An arginine on a strand of the target, a Mop domain-containing protein, stands out in this binding site, offering both a charged tip and a long side chain to lie against. Polar and hydrophobic residues share the surface around it.

Target sequence: MSQVPDASGVQIGAAAQALGVSVDTLRRWERDGRITFDRVGNRRSLPAAELARLLRERGTNTRSSARNRLTGVVVAVQRDGVMAQVDLACGPFRIVSLMSREAVDELDLKPGDTATASVKATTVVVERSG

Starting antibody Fv: VH: QVQLQESGPGLVKPSETLSLTCTVSGFSITGYYWHWVRQAPGKGLEWLGVIAPYGETNYNTPFTSRLTISVDTSKNQFSLKLSSVTAADTAVYYCARALVFAFDHWGQGTLVTVSS VL: EIVLTQSPDFQSVTPKEKVTITCRASQSVGSIFHWYQQKPDQSPKLLIKHASDLESGIPSRFSGSGSGTDFTLTINSLEAEDAATYYCQQNASDHSTFGQGTKLEIK

Co-folded model of the target and the binder:
């Protein structure tokens, strides 16, 4: 009765953007048998569960929530007496964290190091683009 | 000892571009966030914008079309240009350093008057 | 835009008294919230950073408290040199904002 498959599937362009790869890369993965698109009419649609699986695999075997982990490069570290600010470049996005100075010192973070920002789901705000 | 000093013309004609430079001494400009803040006579502090360590800028909404902040690491300076000024842009202009989000060093401020 | 509203706008106070200035944010800023003092014809000076951390060189009679949306600056045993305008600031969002200011005068 109701057609809901499009709401549960992700078009190839949007899937590529979410995965941080090109559309040509996703076509190559399909050709190589690494992923399977659904065909709804003549359109390729990646099931949302399959996209979620691929995103988890790229995040690998950490024990934290993989949905909100952003790996990047440290671009700045600032310290005062008790607190620190760490800036990460995560692809095109800049992520800024306020941490205790002790925590930053224990991590020994320096500009150029690889690090991962981990964000609780409850603090992520989603707004319509525009 | 860290010092910030604003410099530039104190009088600017309407419709022209206000241009200021903040010279940083006693400390390298790299690796920090640098802000411009202004204060109209008798009024409060108004945040204008920021330049981040890799040159990314973010401007307060009313100024997005008129404001440019840039950095010159070879001179240890950063600058402000505000185009198409009016009398409403008359203010004392401050440069400031942010350290872990807080503005711990401020310039002395320079009054810029917009008048014919 | 996060609006910061200070209270009171103006207060005339007697030396040695305790002074409390409040600042309310229109949405949560966590602890990325600061207090500044500005004396006439001078630049602002950082007093309290991260809601409650006293800046180096600032007298211990100044203290700050709060998190989220409600913040307080306290001056315990006011001194004559504390006559100034006080500003709260948030720098948690993409666009920093200041409160409108609280002017303290000495009776």

HC and LC mark the antibody's heavy and light chains, and numbering runs sequentially along each chain. All structures and binding effects here are computed predictions, and none has been measured.

## Mutant 1: HC Y32W

Problem: Is the HC Y32W mutant predicted to bind less well than the starting design?

Solution: Yes, less well. HC Y32 rests against target Q78, whereas the tryptophan mutant cannot be placed reliably on the target. The larger ring may not fit, and tyrosine stays.

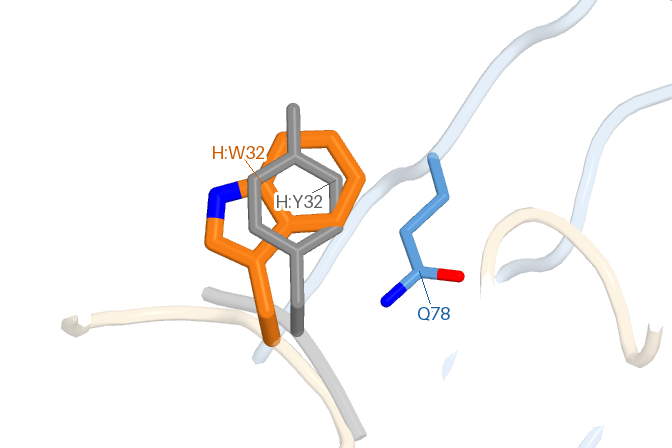
HC Y32W beside target Q78, with the old side chain gray, the new one orange and the target blue. The close-ups each come from a single predicted structure, whose polar contacts are dashed; the discussion ignores those that don't recur across predictions.

## Mutant 2: HC G31L and LC I32G

Problem: Do HC G31L and LC I32G together do anything to predicted binding?

Solution: Yes, they weaken it. HC G31 only grazes target A76 and Q78, while LC I32 lies against target L98. The mutant has no dependable bound model. Either added bulk or lost hydrophobic contact could be responsible, and neither edit is kept.

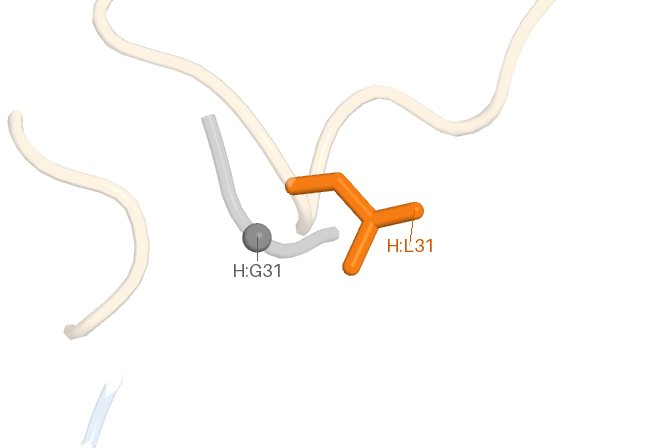
HC G31L, with no target residue near enough to draw.

## Mutant 3: HC Y33A

Problem: What would you expect HC Y33A to do to binding strength, if anything?

Solution: It is predicted to weaken it. HC Y33 both touches and hydrogen-bonds to target D87. Alanine has neither ring nor hydroxyl, which probably explains why the mutant's position on the target is uncertain. Tyrosine remains.

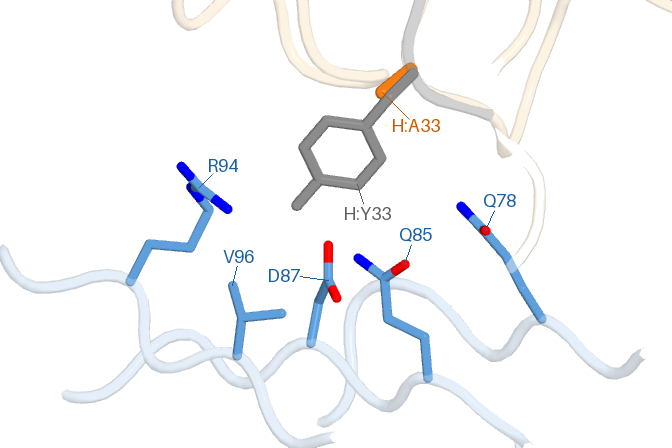
HC Y33A laid onto the earlier pose, near target Q85, D87 and R94.

## Mutant 4: HC Y33F and LC I32L

Problem: With HC Y33F and LC I32L, would the modelled complex be more or less stable?

Solution: Less stable, so both are dropped. Phenylalanine lacks the hydroxyl for bonding to target D87, and leucine reshapes the side chain that meets target L98. No clear binding arrangement emerges. The hydroxyl is a plausible cause, but this pair does not isolate it.

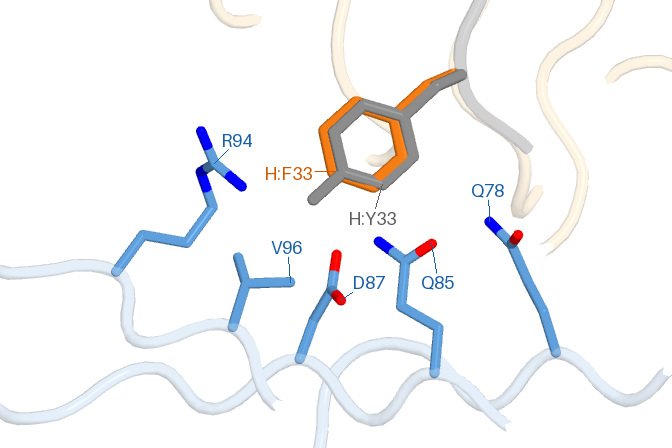
HC Y33F superimposed on the earlier pose, near target Q85, D87 and R94.

## Mutant 5: HC E56D

Problem: Is HC E56D predicted to bind less well than the best design so far?

Solution: No, about as well. Both acids form a salt bridge with target R94, so the pairing appears to tolerate a shorter side chain. The starting design stays in place.

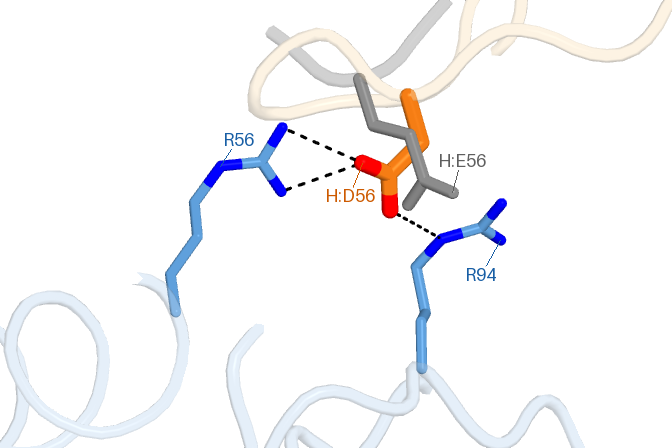
HC E56D with target R56 and R94.

## Mutant 6: HC G31I and HC V100Q

Problem: Do HC G31I and HC V100Q change computed binding at all?

Solution: Yes, they weaken it, and both are set aside. HC G31 hardly meets the target, but HC V100 nestles among target Q78, R79, D80, M83, A84 and Q85, with its backbone hydrogen-bonded to Q78. The mutant cannot be positioned with confidence. Longer, polar glutamine may suit this snug spot poorly, although the isoleucine could also contribute.

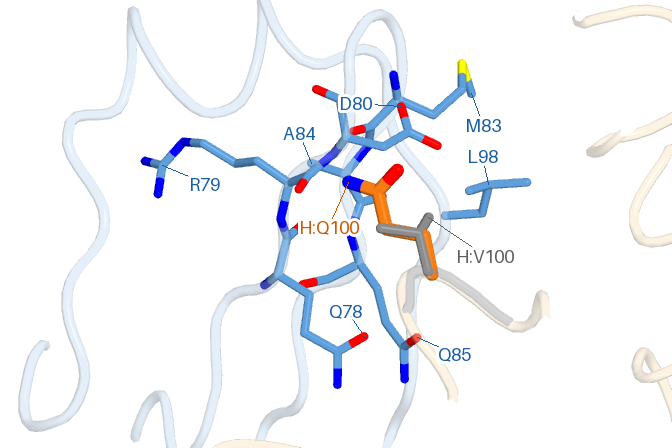
HC V100Q laid onto the earlier pose, among target Q78, D80, M83 and Q85.

## Mutant 7: HC E56Y

Problem: What effect, if any, would you expect HC E56Y to have on binding?

Solution: The prediction is stronger binding. The salt bridge to target R94 gives way to tyrosine packing against the same residue. Aromatic rings pair well with arginine's flat, charged end, which may be worth more here than an acid's attraction. HC E56Y is carried forward.

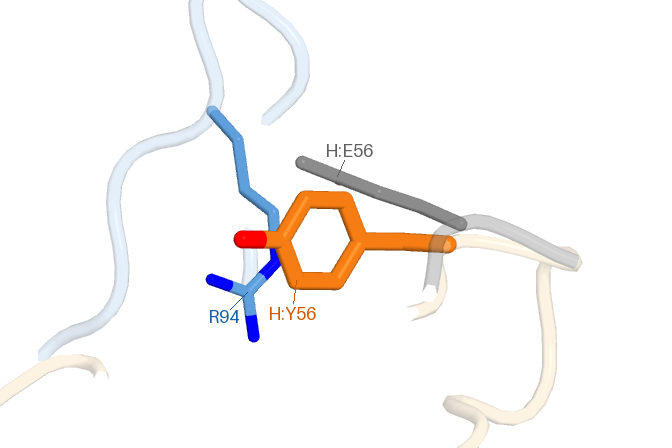
HC E56Y beside target R94.

## Mutant 8: HC F101R

Problem: If HC F101R went into the best design so far, would the modelled complex be more or less stable?

Solution: More stable, and the edit is kept. HC F101 lies against target Q85, V96, S97 and L98, with a backbone hydrogen bond to Q85. Arginine retains the L98 contact but brings a positive charge near target R94. Meanwhile, target D80 gains a hydrogen bond from LC H50 and loses its salt bridge with LC K49. These contacts do not readily explain the gain.

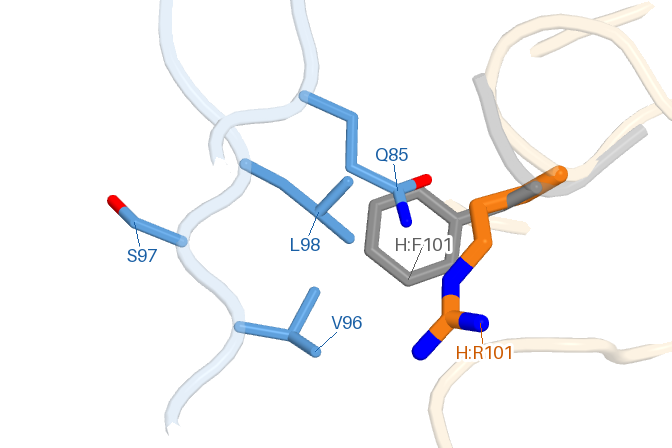
HC F101R with target Q85, V96, S97 and L98.

## Mutant 9: HC Y54R

Problem: Is the HC Y54R mutant expected to bind less well than the best design so far?

Solution: Yes, far less well. By now HC Y54 covers target V75, A76, D87 and R94, and hydrogen-bonds to D87 and R94. With arginine there is no trustworthy placement. Losing the ring while adding positive charge near target R94 is a likely cause, and tyrosine stays.

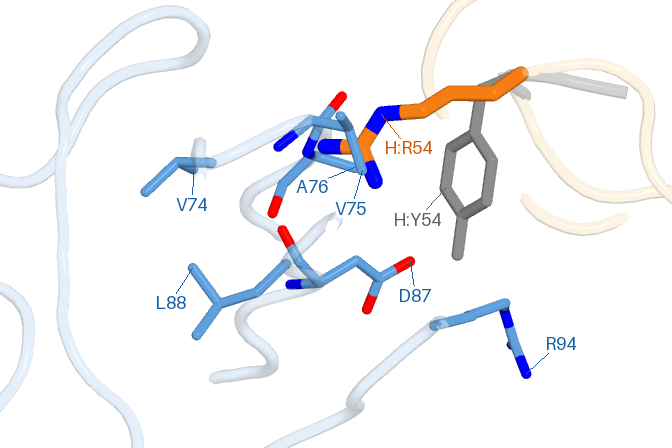
HC Y54R overlaid on the earlier pose, near target V75, A76, D87 and R94.

## Mutant 10: HC Y56D

Problem: Does HC Y56D do anything to predicted binding?

Solution: Yes, it weakens it. Packing against target R94 becomes a salt bridge, and LC K49 pairs with target D80 again. However, HC Y33 loses hydrogen bonds to target Q85 and R94, and HC Y54 loses its bond to target D87. The ring may therefore help position its neighbours, and it is retained.

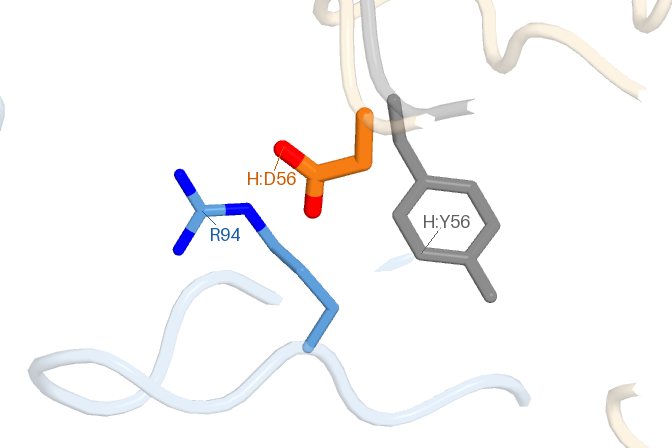
HC Y56D beside target R94.

## Mutant 11: LC D94W

Problem: What would you expect LC D94W to do to the strength of binding?

Solution: It is predicted to weaken it greatly. LC D94 forms a salt bridge with target R94, whereas tryptophan finds no lasting contact. HC P53 replaces HC Y54 against target A76, and hydrogen bonds disappear between HC Y33 and target R94 and between HC Y54 and target D87. Aspartate seems to steady this network, and it stays.

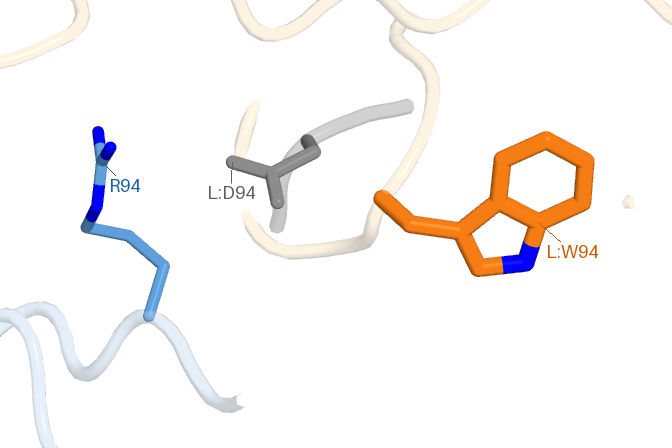
LC D94W beside target R94.

## Mutant 12: HC R101T

Problem: Would HC R101T make the computed complex more or less stable?

Solution: Much less stable. HC R101 reaches target L98 despite the like charge of target R94 nearby, while the threonine mutant has no convincing bound arrangement. Since phenylalanine also reaches that leucine, threonine may simply be too short. Arginine remains.

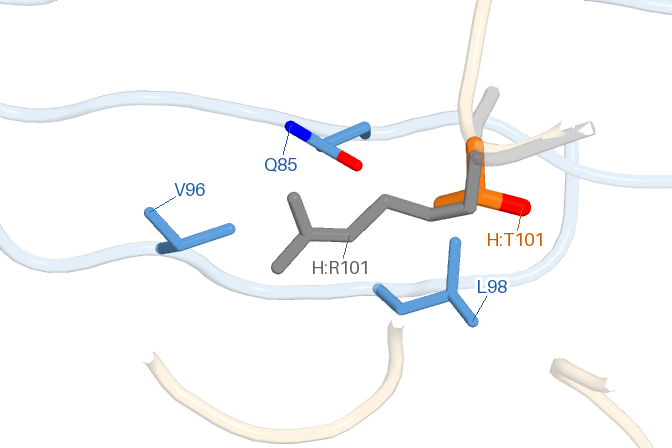
HC R101T with target Q85, V96 and L98.

## Mutant 13: HC G31E and LC D53Y

Problem: With HC G31E and LC D53Y, is predicted binding weaker than in the best design so far?

Solution: No, it is stronger, and both edits go forward. HC position 31 only brushes target Q78 before and after, but LC Y53 settles against target V82, which aspartate scarcely reached. Target D80 also gains contact with HC L99 and a salt bridge with LC K49. The new ring contact may help, though the edits' effects cannot be separated.

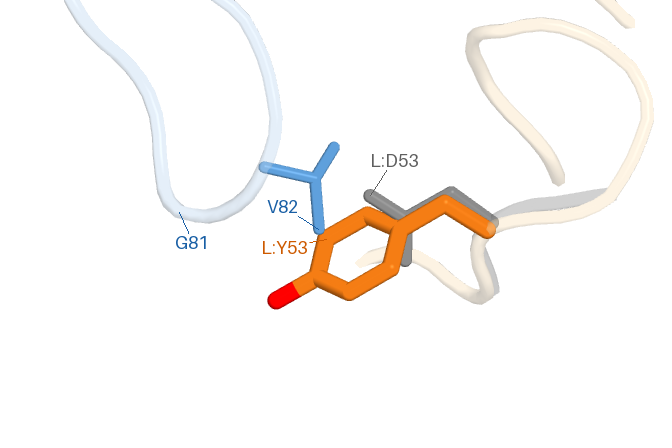
LC D53Y with target G81 and V82.

## Mutant 14: HC Y33K and HC Y56W

Problem: Do HC Y33K and HC Y56W affect modelled binding at all?

Solution: Yes, they weaken it sharply, and neither is kept. HC Y33 hydrogen-bonds to target Q85, D87 and R94, and HC Y56 leans on that same arginine. The mutant's placement is unresolved. Losing HC Y33 fits the earlier setbacks there, but the bulkier tryptophan may share the blame.

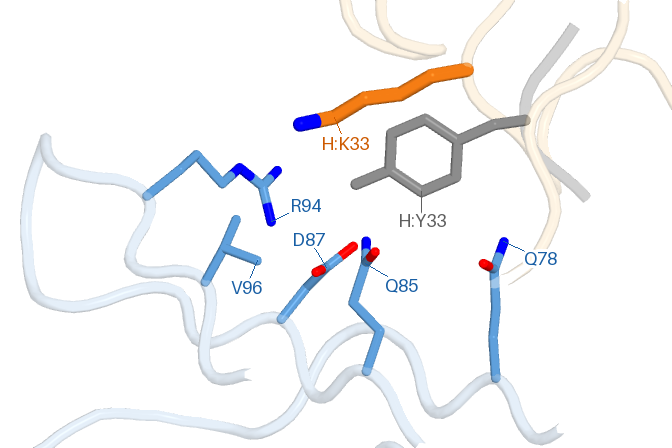
HC Y33K with target Q85, D87 and R94.

## What the target wants

The best design overall carries HC G31E, HC E56Y, HC F101R and LC D53Y. It is predicted to bind far better than the start, with a confidently modelled interface.

Final sequence: VH: QVQLQESGPGLVKPSETLSLTCTVSGFSITEYYWHWVRQAPGKGLEWLGVIAPYGYTNYNTPFTSRLTISVDTSKNQFSLKLSSVTAADTAVYYCARALVRAFDHWGQGTLVTVSS VL: EIVLTQSPDFQSVTPKEKVTITCRASQSVGSIFHWYQQKPDQSPKLLIKHASYLESGIPSRFSGSGSGTDFTLTINSLEAEDAATYYCQQNASDHSTFGQGTKLEIK

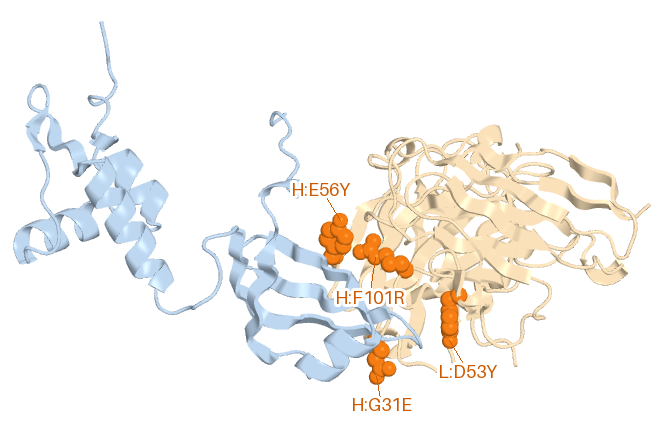
The final complex, with the target pale blue, the binder pale orange and side chains that differ from the start as orange spheres.

The predictions favor surrounding target R94 and D87 with tyrosines: HC Y33 and HC Y54 for packing and hydrogen bonds, and HC Y56 for packing. Charge pairing depends on position, since an acid is favored at LC 94 while tyrosine outperforms either acid at HC 56.

Along target Q78 to A84, the models favor keeping compact HC V100, with its backbone bonded to Q78. Target D80 pairs with LC K49 and LC H50, and target V82 accepts the ring of LC Y53, tried only alongside HC G31E. Target L98 is met by LC I32 and a long side chain at HC 101, where arginine does best of those tried and also hydrogen-bonds to target Q85 in the final model.

The predictions argue against tryptophan at HC 32 or LC 94, arginine at HC 54, short threonine at HC 101, and giving up the tyrosine at HC 33.